# Fitting a nanobody to Yarrowia YALI0E00572p

An arginine projects from a helix of YALI0E00572p, a protein from the yeast Yarrowia, offering a binder a positive charge and a set of hydrogen-bond donors. Nearby, a largely hydrophobic surface runs between that helix and the exposed edge of a β-strand. This was the site of a designed nanobody, which a script mutated trial by trial, always working from the best design so far, called the parent. All structures and changes in binding described here were computed, and none was measured.

Target sequence: MLRIRPVLRQTTLLRHMSSSNTPITDAINSRVKQEFTPVFFKVNNDSHKHAHHAAMRGSDNTIESHFRLTIVSDKFEGKSAPIRHRMVYKLFEEEMAQPNGLHALSLTTKTPKEWEALEKK

Starting nanobody: QVQLVESGGGLVQPGGSLRLSCAASGFTFSSHEMNWYRQVPGQGLEWVTSIDEGGSTLYADSVKGRFTVSRDNPKSTVSLQMNSLKPEDTGVYYCMAIIERGYIEFHWGQGTQVTVSS

Residues are numbered sequentially along each chain, without an antibody numbering scheme.

In the starting model, the binder's CDR3 loop lay along the target strand, with I104 and F106 making backbone hydrogen bonds to it and I98 and Y103 adding side-chain contacts. Binder E33 in CDR1 formed a salt bridge with the arginine, target R86. From the binder's framework, Y37 reached target E93, and W108 met target M96 and A97.

## Trial 1: F106I + H107Y

Both mutations fell in CDR3. Binder F106 sat among target Y89, M96 and the stretch from L102 to L105, with its backbone hydrogen-bonded to target H103, while binder H107 had no consistent partner. Predicted binding was greatly reduced.

The variant could not be placed on the target with confidence. A branched isoleucine may fill the space of a flat ring poorly, although the two mutations were not tested separately.

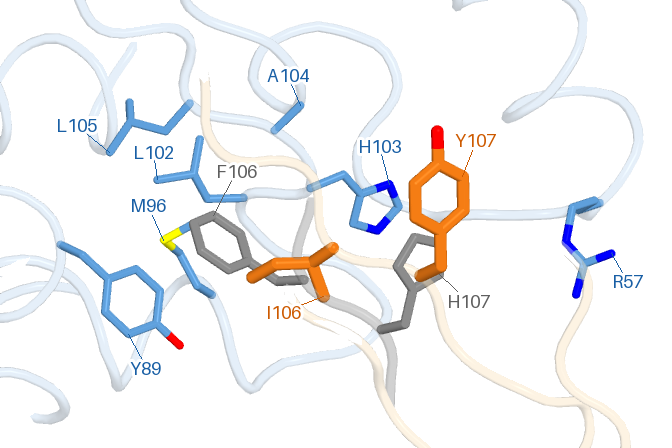
F106I + H107Y, with old side chains in gray, new ones in orange and target residues, including R57, Y89, M96 and H103, in blue. Only one of the repeated predictions is pictured each time, with dashes for its possible hydrogen bonds; the text follows the consensus of the predictions, so the two can differ.

## Trial 2: M96V + F106H

Binder M96, at the base of CDR3, only grazed the target's own M96. It became valine, while F106, nestled between helix and strand, became histidine. The modelled interface deteriorated sharply.

No reliable pose emerged. Histidine keeps a flat ring but is smaller and more polar, which probably suits these hydrophobic surroundings less well. The valine may also have contributed.

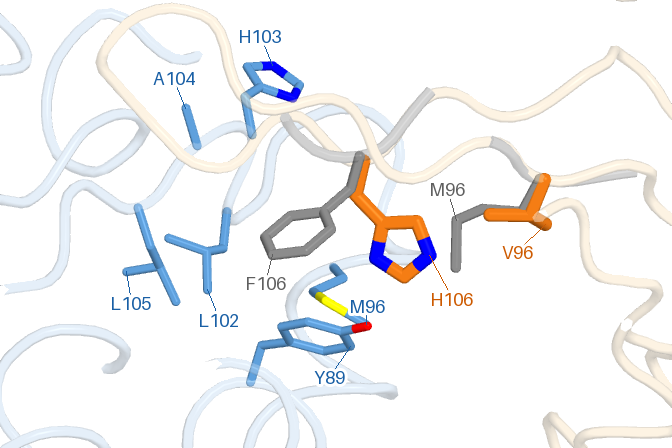
M96V + F106H laid onto the parent's pose, beside target Y89, M96 and L102 to L105.

## Trial 3: F106Y

This mutation added just a hydroxyl to the binder ring that rested against target Y89, M96 and L105. It was predicted to impair binding severely.

The nanobody no longer had a well-defined position, and here the loss belonged to position 106 alone. The pocket plausibly has neither room nor a hydrogen-bond partner for a hydroxyl.

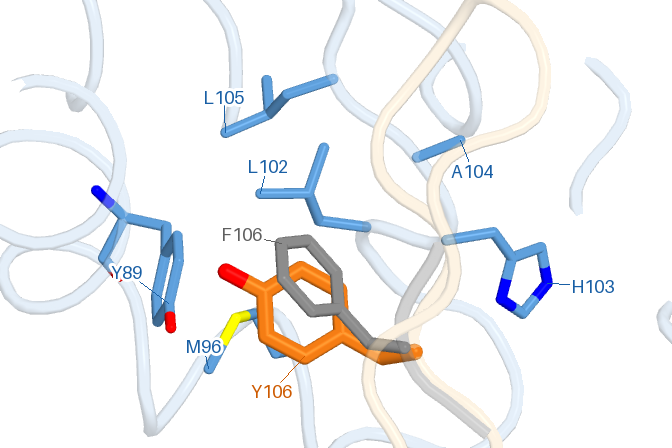
F106Y overlaid on the parent's pose, among target Y89, M96 and L102 to L105.

## Trial 4: E105I

Binder E105 in CDR3, which brushed target H103 and A104, was exchanged for isoleucine. Predicted binding was reduced.

The pose became uncertain, and the glutamate's slight contacts do not explain why. A polar side chain may be preferable at a position so little covered by the target.

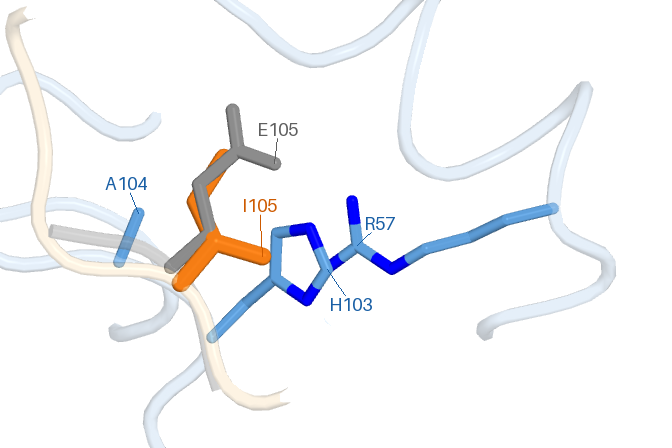
E105I near target R57, H103 and A104.

## Trial 5: D52W + G102L + H107S

Binder D52 in CDR2 and H107 in CDR3 made no lasting contact, and G102 in CDR3 skimmed target S106. With all three replaced, the modelled interface deteriorated.

There was no trustworthy pose to inspect. Glycine allows backbone shapes that leucine resists, and tryptophan adds much bulk, but no single mutation can be blamed.

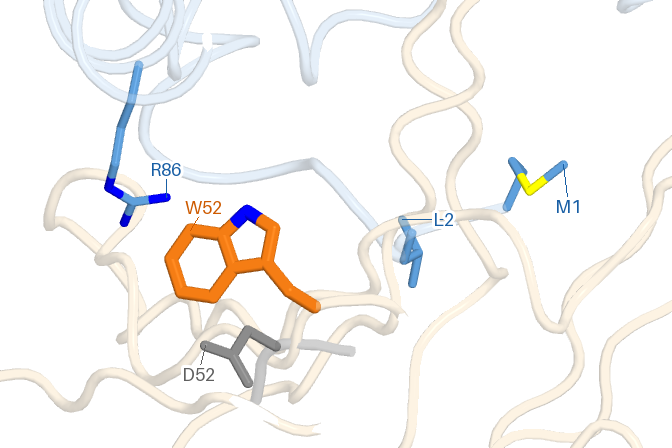
D52W with target M1, L2 and R86.

## Trial 6: L58F + I98V + Y103F

Binder L58 in CDR2 had no regular partner, and I98 leaned on target Y89. Binder Y103 hydrogen-bonded to target D46 and H50 and lay against H66 and A104 to S106. The combination was predicted to impair binding.

The variant's placement was unreliable. Phenylalanine lacks the tyrosine's hydrogen-bonding hydroxyl and valine is shorter than isoleucine, so either loss could have mattered, as could the new ring at 58.

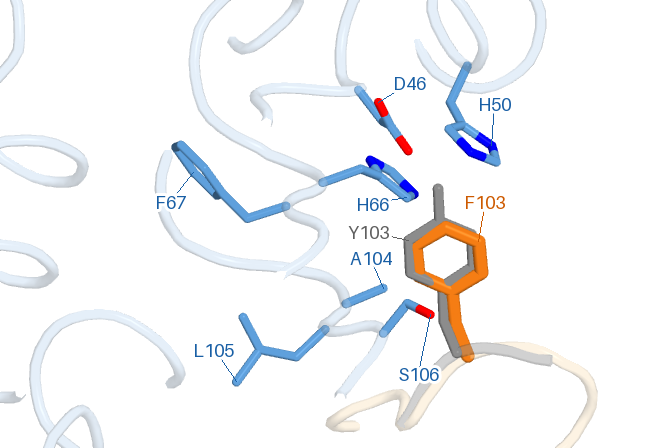
Y103F among target D46, H50, H66, F67 and A104 to S106.

## Trial 7: Y103G

Glycine removed the whole side chain of binder Y103, which had spanned the gap from target D46 and H50 to the strand edge. Predicted binding was reduced.

No convincing pose remained. The tyrosine's packing and hydrogen bonds probably help to hold the loop, and glycine may have loosened it further.

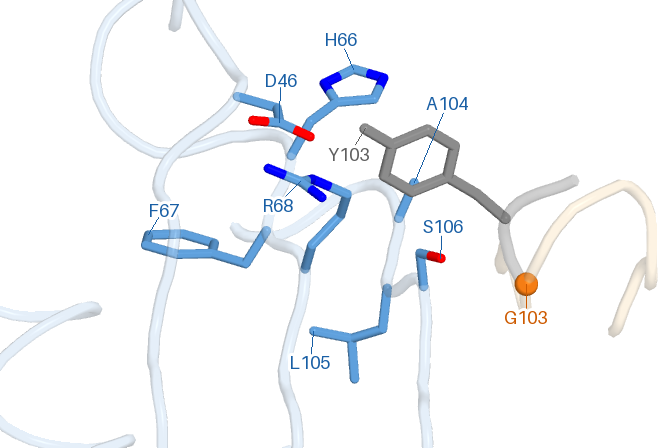
Y103G laid onto the parent's pose, near target D46, H66 to R68 and A104 to S106.

## Trial 8: D52L + I98L

Leucine replaced both binder D52, which had no steady partner, and I98, which rested on target Y89. The modelled interface improved, and this variant became the parent.

L98 kept the contact with Y89, while L52 lightly touched target R86. Such small differences do not settle the cause, though an uncharged, moderately sized side chain at 52 may sit more comfortably against the helix.

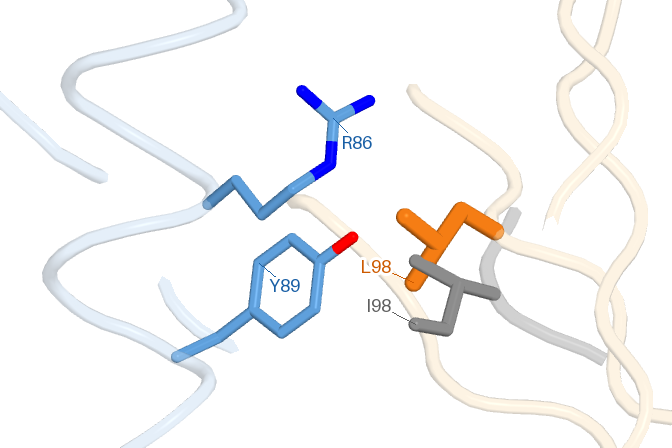
I98L beside target R86 and Y89.

## Trial 9: L52I + G102S + F106M

Binder L52 and G102 were in marginal contact with target R86 and S106, respectively, whereas F106 filled the pocket beside target Y89. After the triple mutation, predicted binding was much reduced.

The complex could not be modelled confidently. Methionine is hydrophobic but lacks a rigid aromatic face, and the sensitivity of position 106 makes it the likeliest of the three causes.

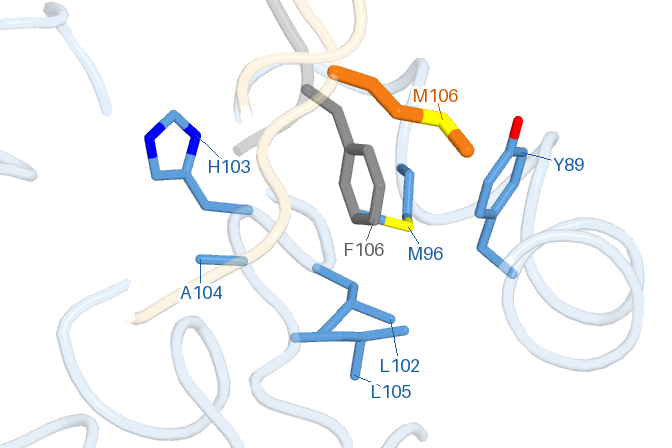
F106M among target Y89, M96 and L102 to L105.

## Trial 10: S56R

Binder S56 in CDR2, which had no persistent contact with the target, became arginine. Predicted binding was essentially unchanged, and the parent was kept.

R56 just reached target I83. The position seems to lie at the rim, where a long, charged side chain can stay in solvent at little cost or benefit.

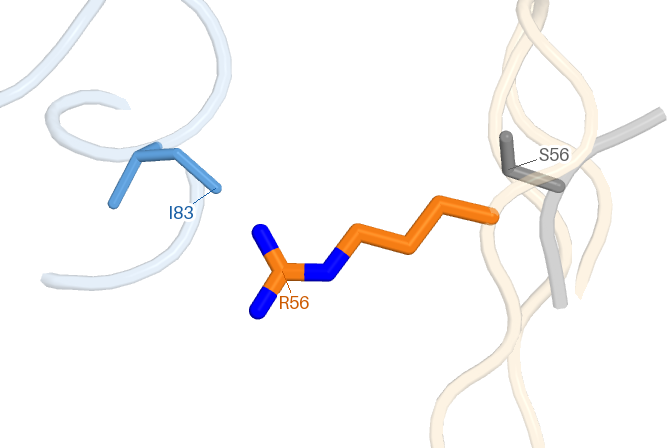
S56R near target I83.

## Trial 11: L52R + I104F

Binder L52 grazed target R86. Binder I104 packed against target H85 and L107 and paired its backbone with target L105. Together, the mutations were predicted to impair binding heavily.

No dependable pose was found. An arginine could be repelled by R86, and a phenyl ring could crowd the paired strands apart, but the trial cannot distinguish these effects.

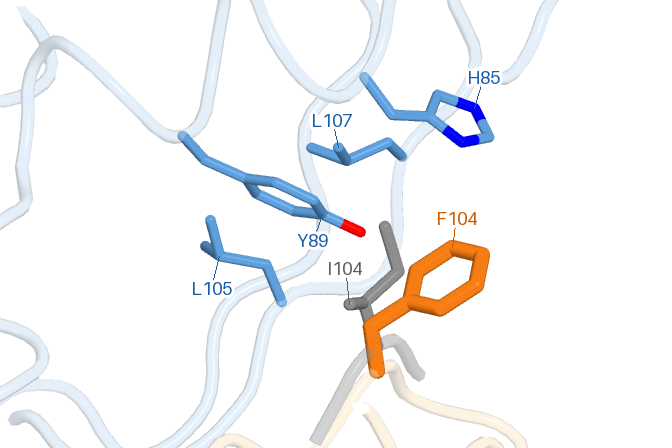
I104F beside target H85, Y89, L105 and L107.

## Trial 12: H32N

Asparagine replaced binder H32 in CDR1, a residue with no stable target contact. Predicted binding was improved, and N32 was carried forward.

The asparagine made no stable contact either, so the contacts offer no explanation. An indirect effect is conceivable, since its neighbour E33 formed the salt bridge to target R86.

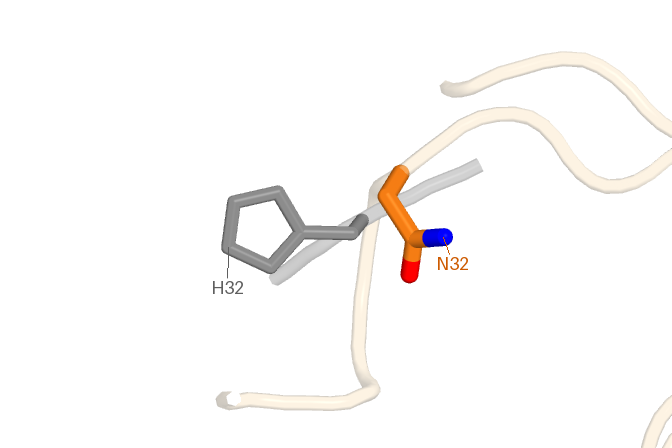
H32N, with no target residue close enough to be drawn.

## Trial 13: L52Y

Binder L52, still at the fringe of target R86, was changed on its own to tyrosine. The modelled interface deteriorated.

Yet Y52 packed against target P82 and hydrogen-bonded to R86, and binder N35 also gained a hydrogen bond to R86. These contacts do not account for the result. Fitting the larger ring may have carried a cost in strain or desolvation that outweighed them.

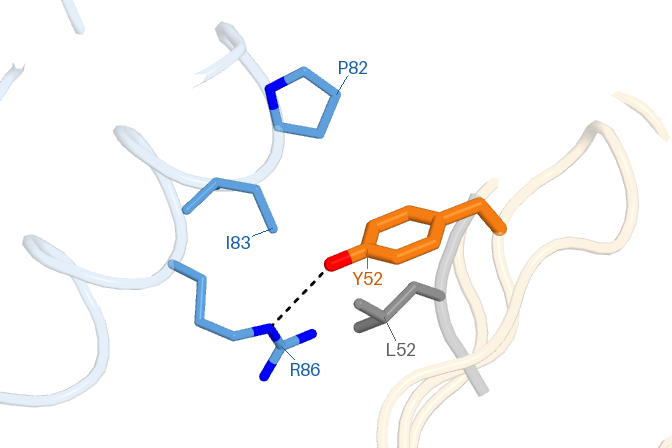
L52Y next to target P82, I83 and R86.

## Trial 14: L58I + Y103H

In this parent, binder L58 brushed target R86. Binder Y103 hydrogen-bonded to target D46 and H50 and lay against H50, H66, R68 and A104 to S106. The pair left predicted binding about the same and was not adopted.

I58 still brushed R86, while the new histidine packed only against target A104 and S106. The tyrosine's hydrogen bonds thus appear dispensable in this setting, perhaps because a polar ring remained on the strand, though I58 may have compensated.

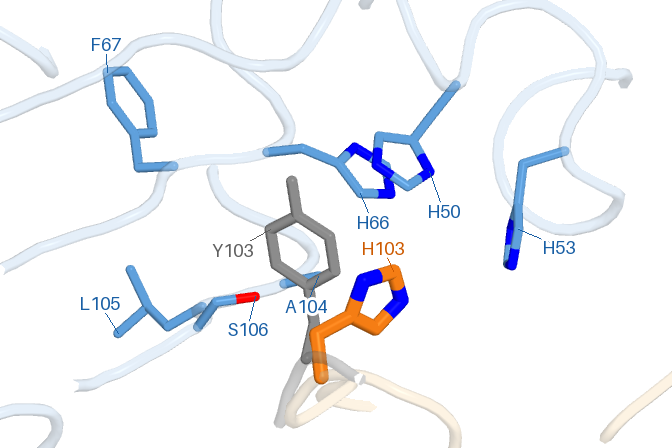
Y103H with target H50, H53, H66, F67 and A104 to S106.

## Trial 15: L52E + H107N

Binder L52 and H107 made only glancing contacts, with target R86 and R57 respectively. Predicted binding was strongly reduced.

E52 stayed at the edge of R86, and N107 lightly met target H103, which hardly explains so large a loss. Whichever mutation was responsible, placing an acid near the arginine did not produce a salt bridge.

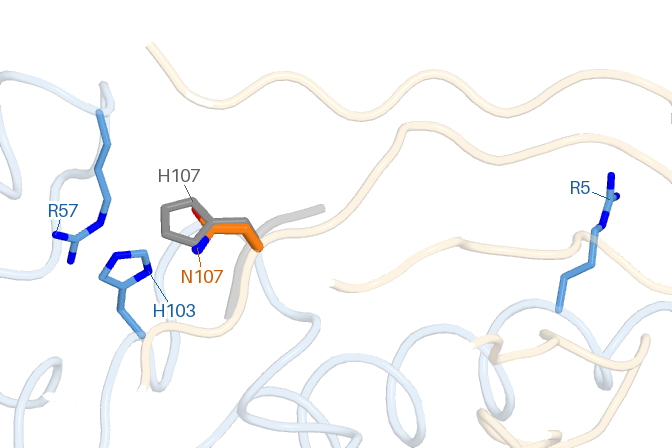
H107N near target R5, R57 and H103.

## Trial 16: L98W + F106I

Binder L98 and F106 both pressed against target Y89, with F106 also reaching M96 and the strand edge. Enlarging the first and shrinking the second made the modelled interface deteriorate badly.

The pose was again unresolved. As in trial 1, losing the phenyl ring is the probable cause, and a nearby tryptophan did not make up for it.

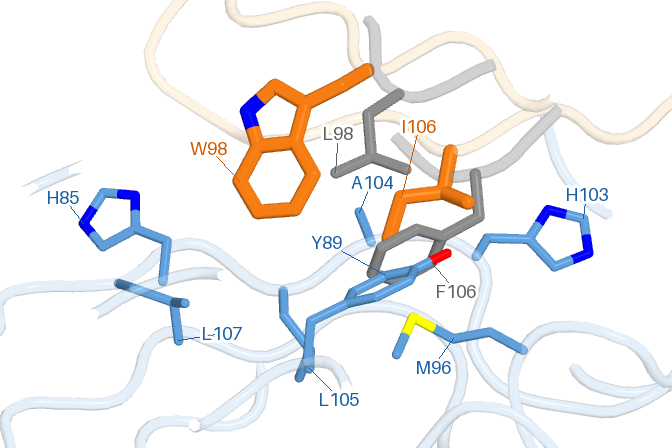
L98W + F106I among target H85, Y89, M96, H103 to L105 and L107.

## Trial 17: S50R + Y103E + F106L

Binder S50 in CDR2 hydrogen-bonded to target R86, Y103 did so to target D46 and H50, and F106 occupied its pocket. These mutations were predicted to impair binding greatly.

No credible pose resulted. Each change had a plausible cost: arginine near target R86, glutamate near target D46, and a smaller, nonaromatic side chain in the pocket.

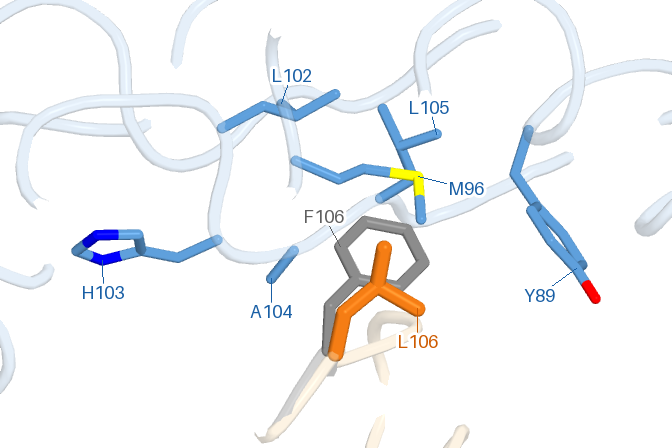
F106L superimposed on the parent's pose, with target Y89, M96 and L102 to L105.

## Trial 18: L58M + L98I + I104A

Binder L58 skimmed target R86, and L98, now returned to isoleucine, rested on target Y89. Binder I104 touched target H85 and paired its backbone with target L105. Predicted binding was improved, and all three mutations were kept.

M58 grazed target P82 and I83, I98 stayed on Y89, and binder A104 kept the backbone bond while giving up H85. Elsewhere, binder W47, L52 and Y103 gained packing against target R86, P82 and F67, respectively. Hydrogen bonds from binder E33 to target Y89 and from binder Y37 to target E93 were lost. The smaller alanine may have let the nanobody settle differently against the helix, but no mutation was isolated.

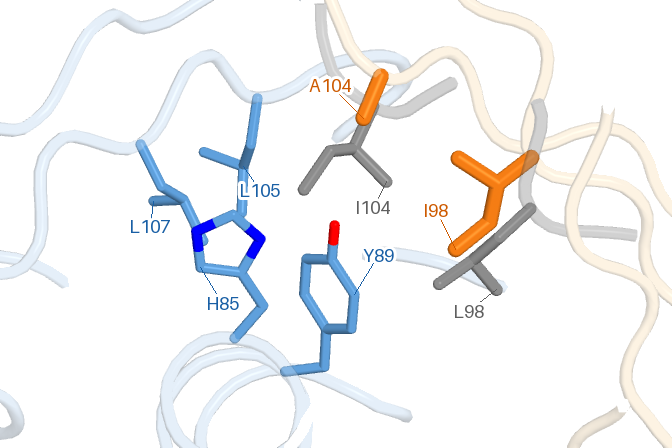
L98I + I104A beside target H85, Y89, L105 and L107.

## The final design

The variant from trial 18 was the best overall, differing from the start by H32N + D52L + L58M + I104A. Its predicted binding was greatly improved over the starting nanobody, and its interface was modelled with confidence.

Final sequence: QVQLVESGGGLVQPGGSLRLSCAASGFTFSSNEMNWYRQVPGQGLEWVTSILEGGSTMYADSVKGRFTVSRDNPKSTVSLQMNSLKPEDTGVYYCMAIIERGYAEFHWGQGTQVTVSS

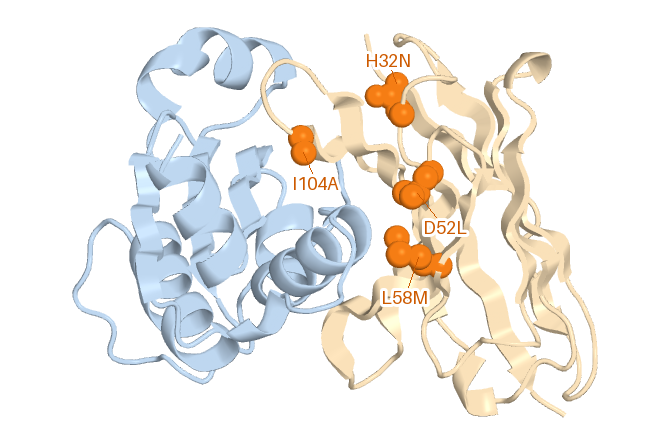
The whole final complex, with the target in pale blue, the binder in pale orange and the side chains that differ from the start as orange spheres.

## What this target wants from a binder

The predictions favor a CDR3 that pairs its backbone with target H103 and L105 and sets a phenylalanine, binder F106, between the strand and target Y89 and M96. Every variant lacking it fared far worse, although only tyrosine was tested alone. Around that anchor, they favor isoleucine or leucine at binder 98, glutamate over isoleucine at 105, and a polar ring at 103, where tyrosine was retained and histidine tolerated in a double mutant. At binder 104, alanine was enough to keep the backbone bond.

On the helix, the favored design surrounds target R86 with binder E33, N35, S50 and W47 and rests L52 on target P82. Framework residues Y37, L45 and W108 cover target E93, E94, M96 and A97. Asparagine is preferred to histidine at binder 32, despite making no steady contact.

The predictions argue against replacing binder F106, stripping 103 to glycine or enlarging 52 to tyrosine. More tentatively, since these came only in combinations, they also disfavor a charge at binder 52 and bulky aromatics at 98 or 104.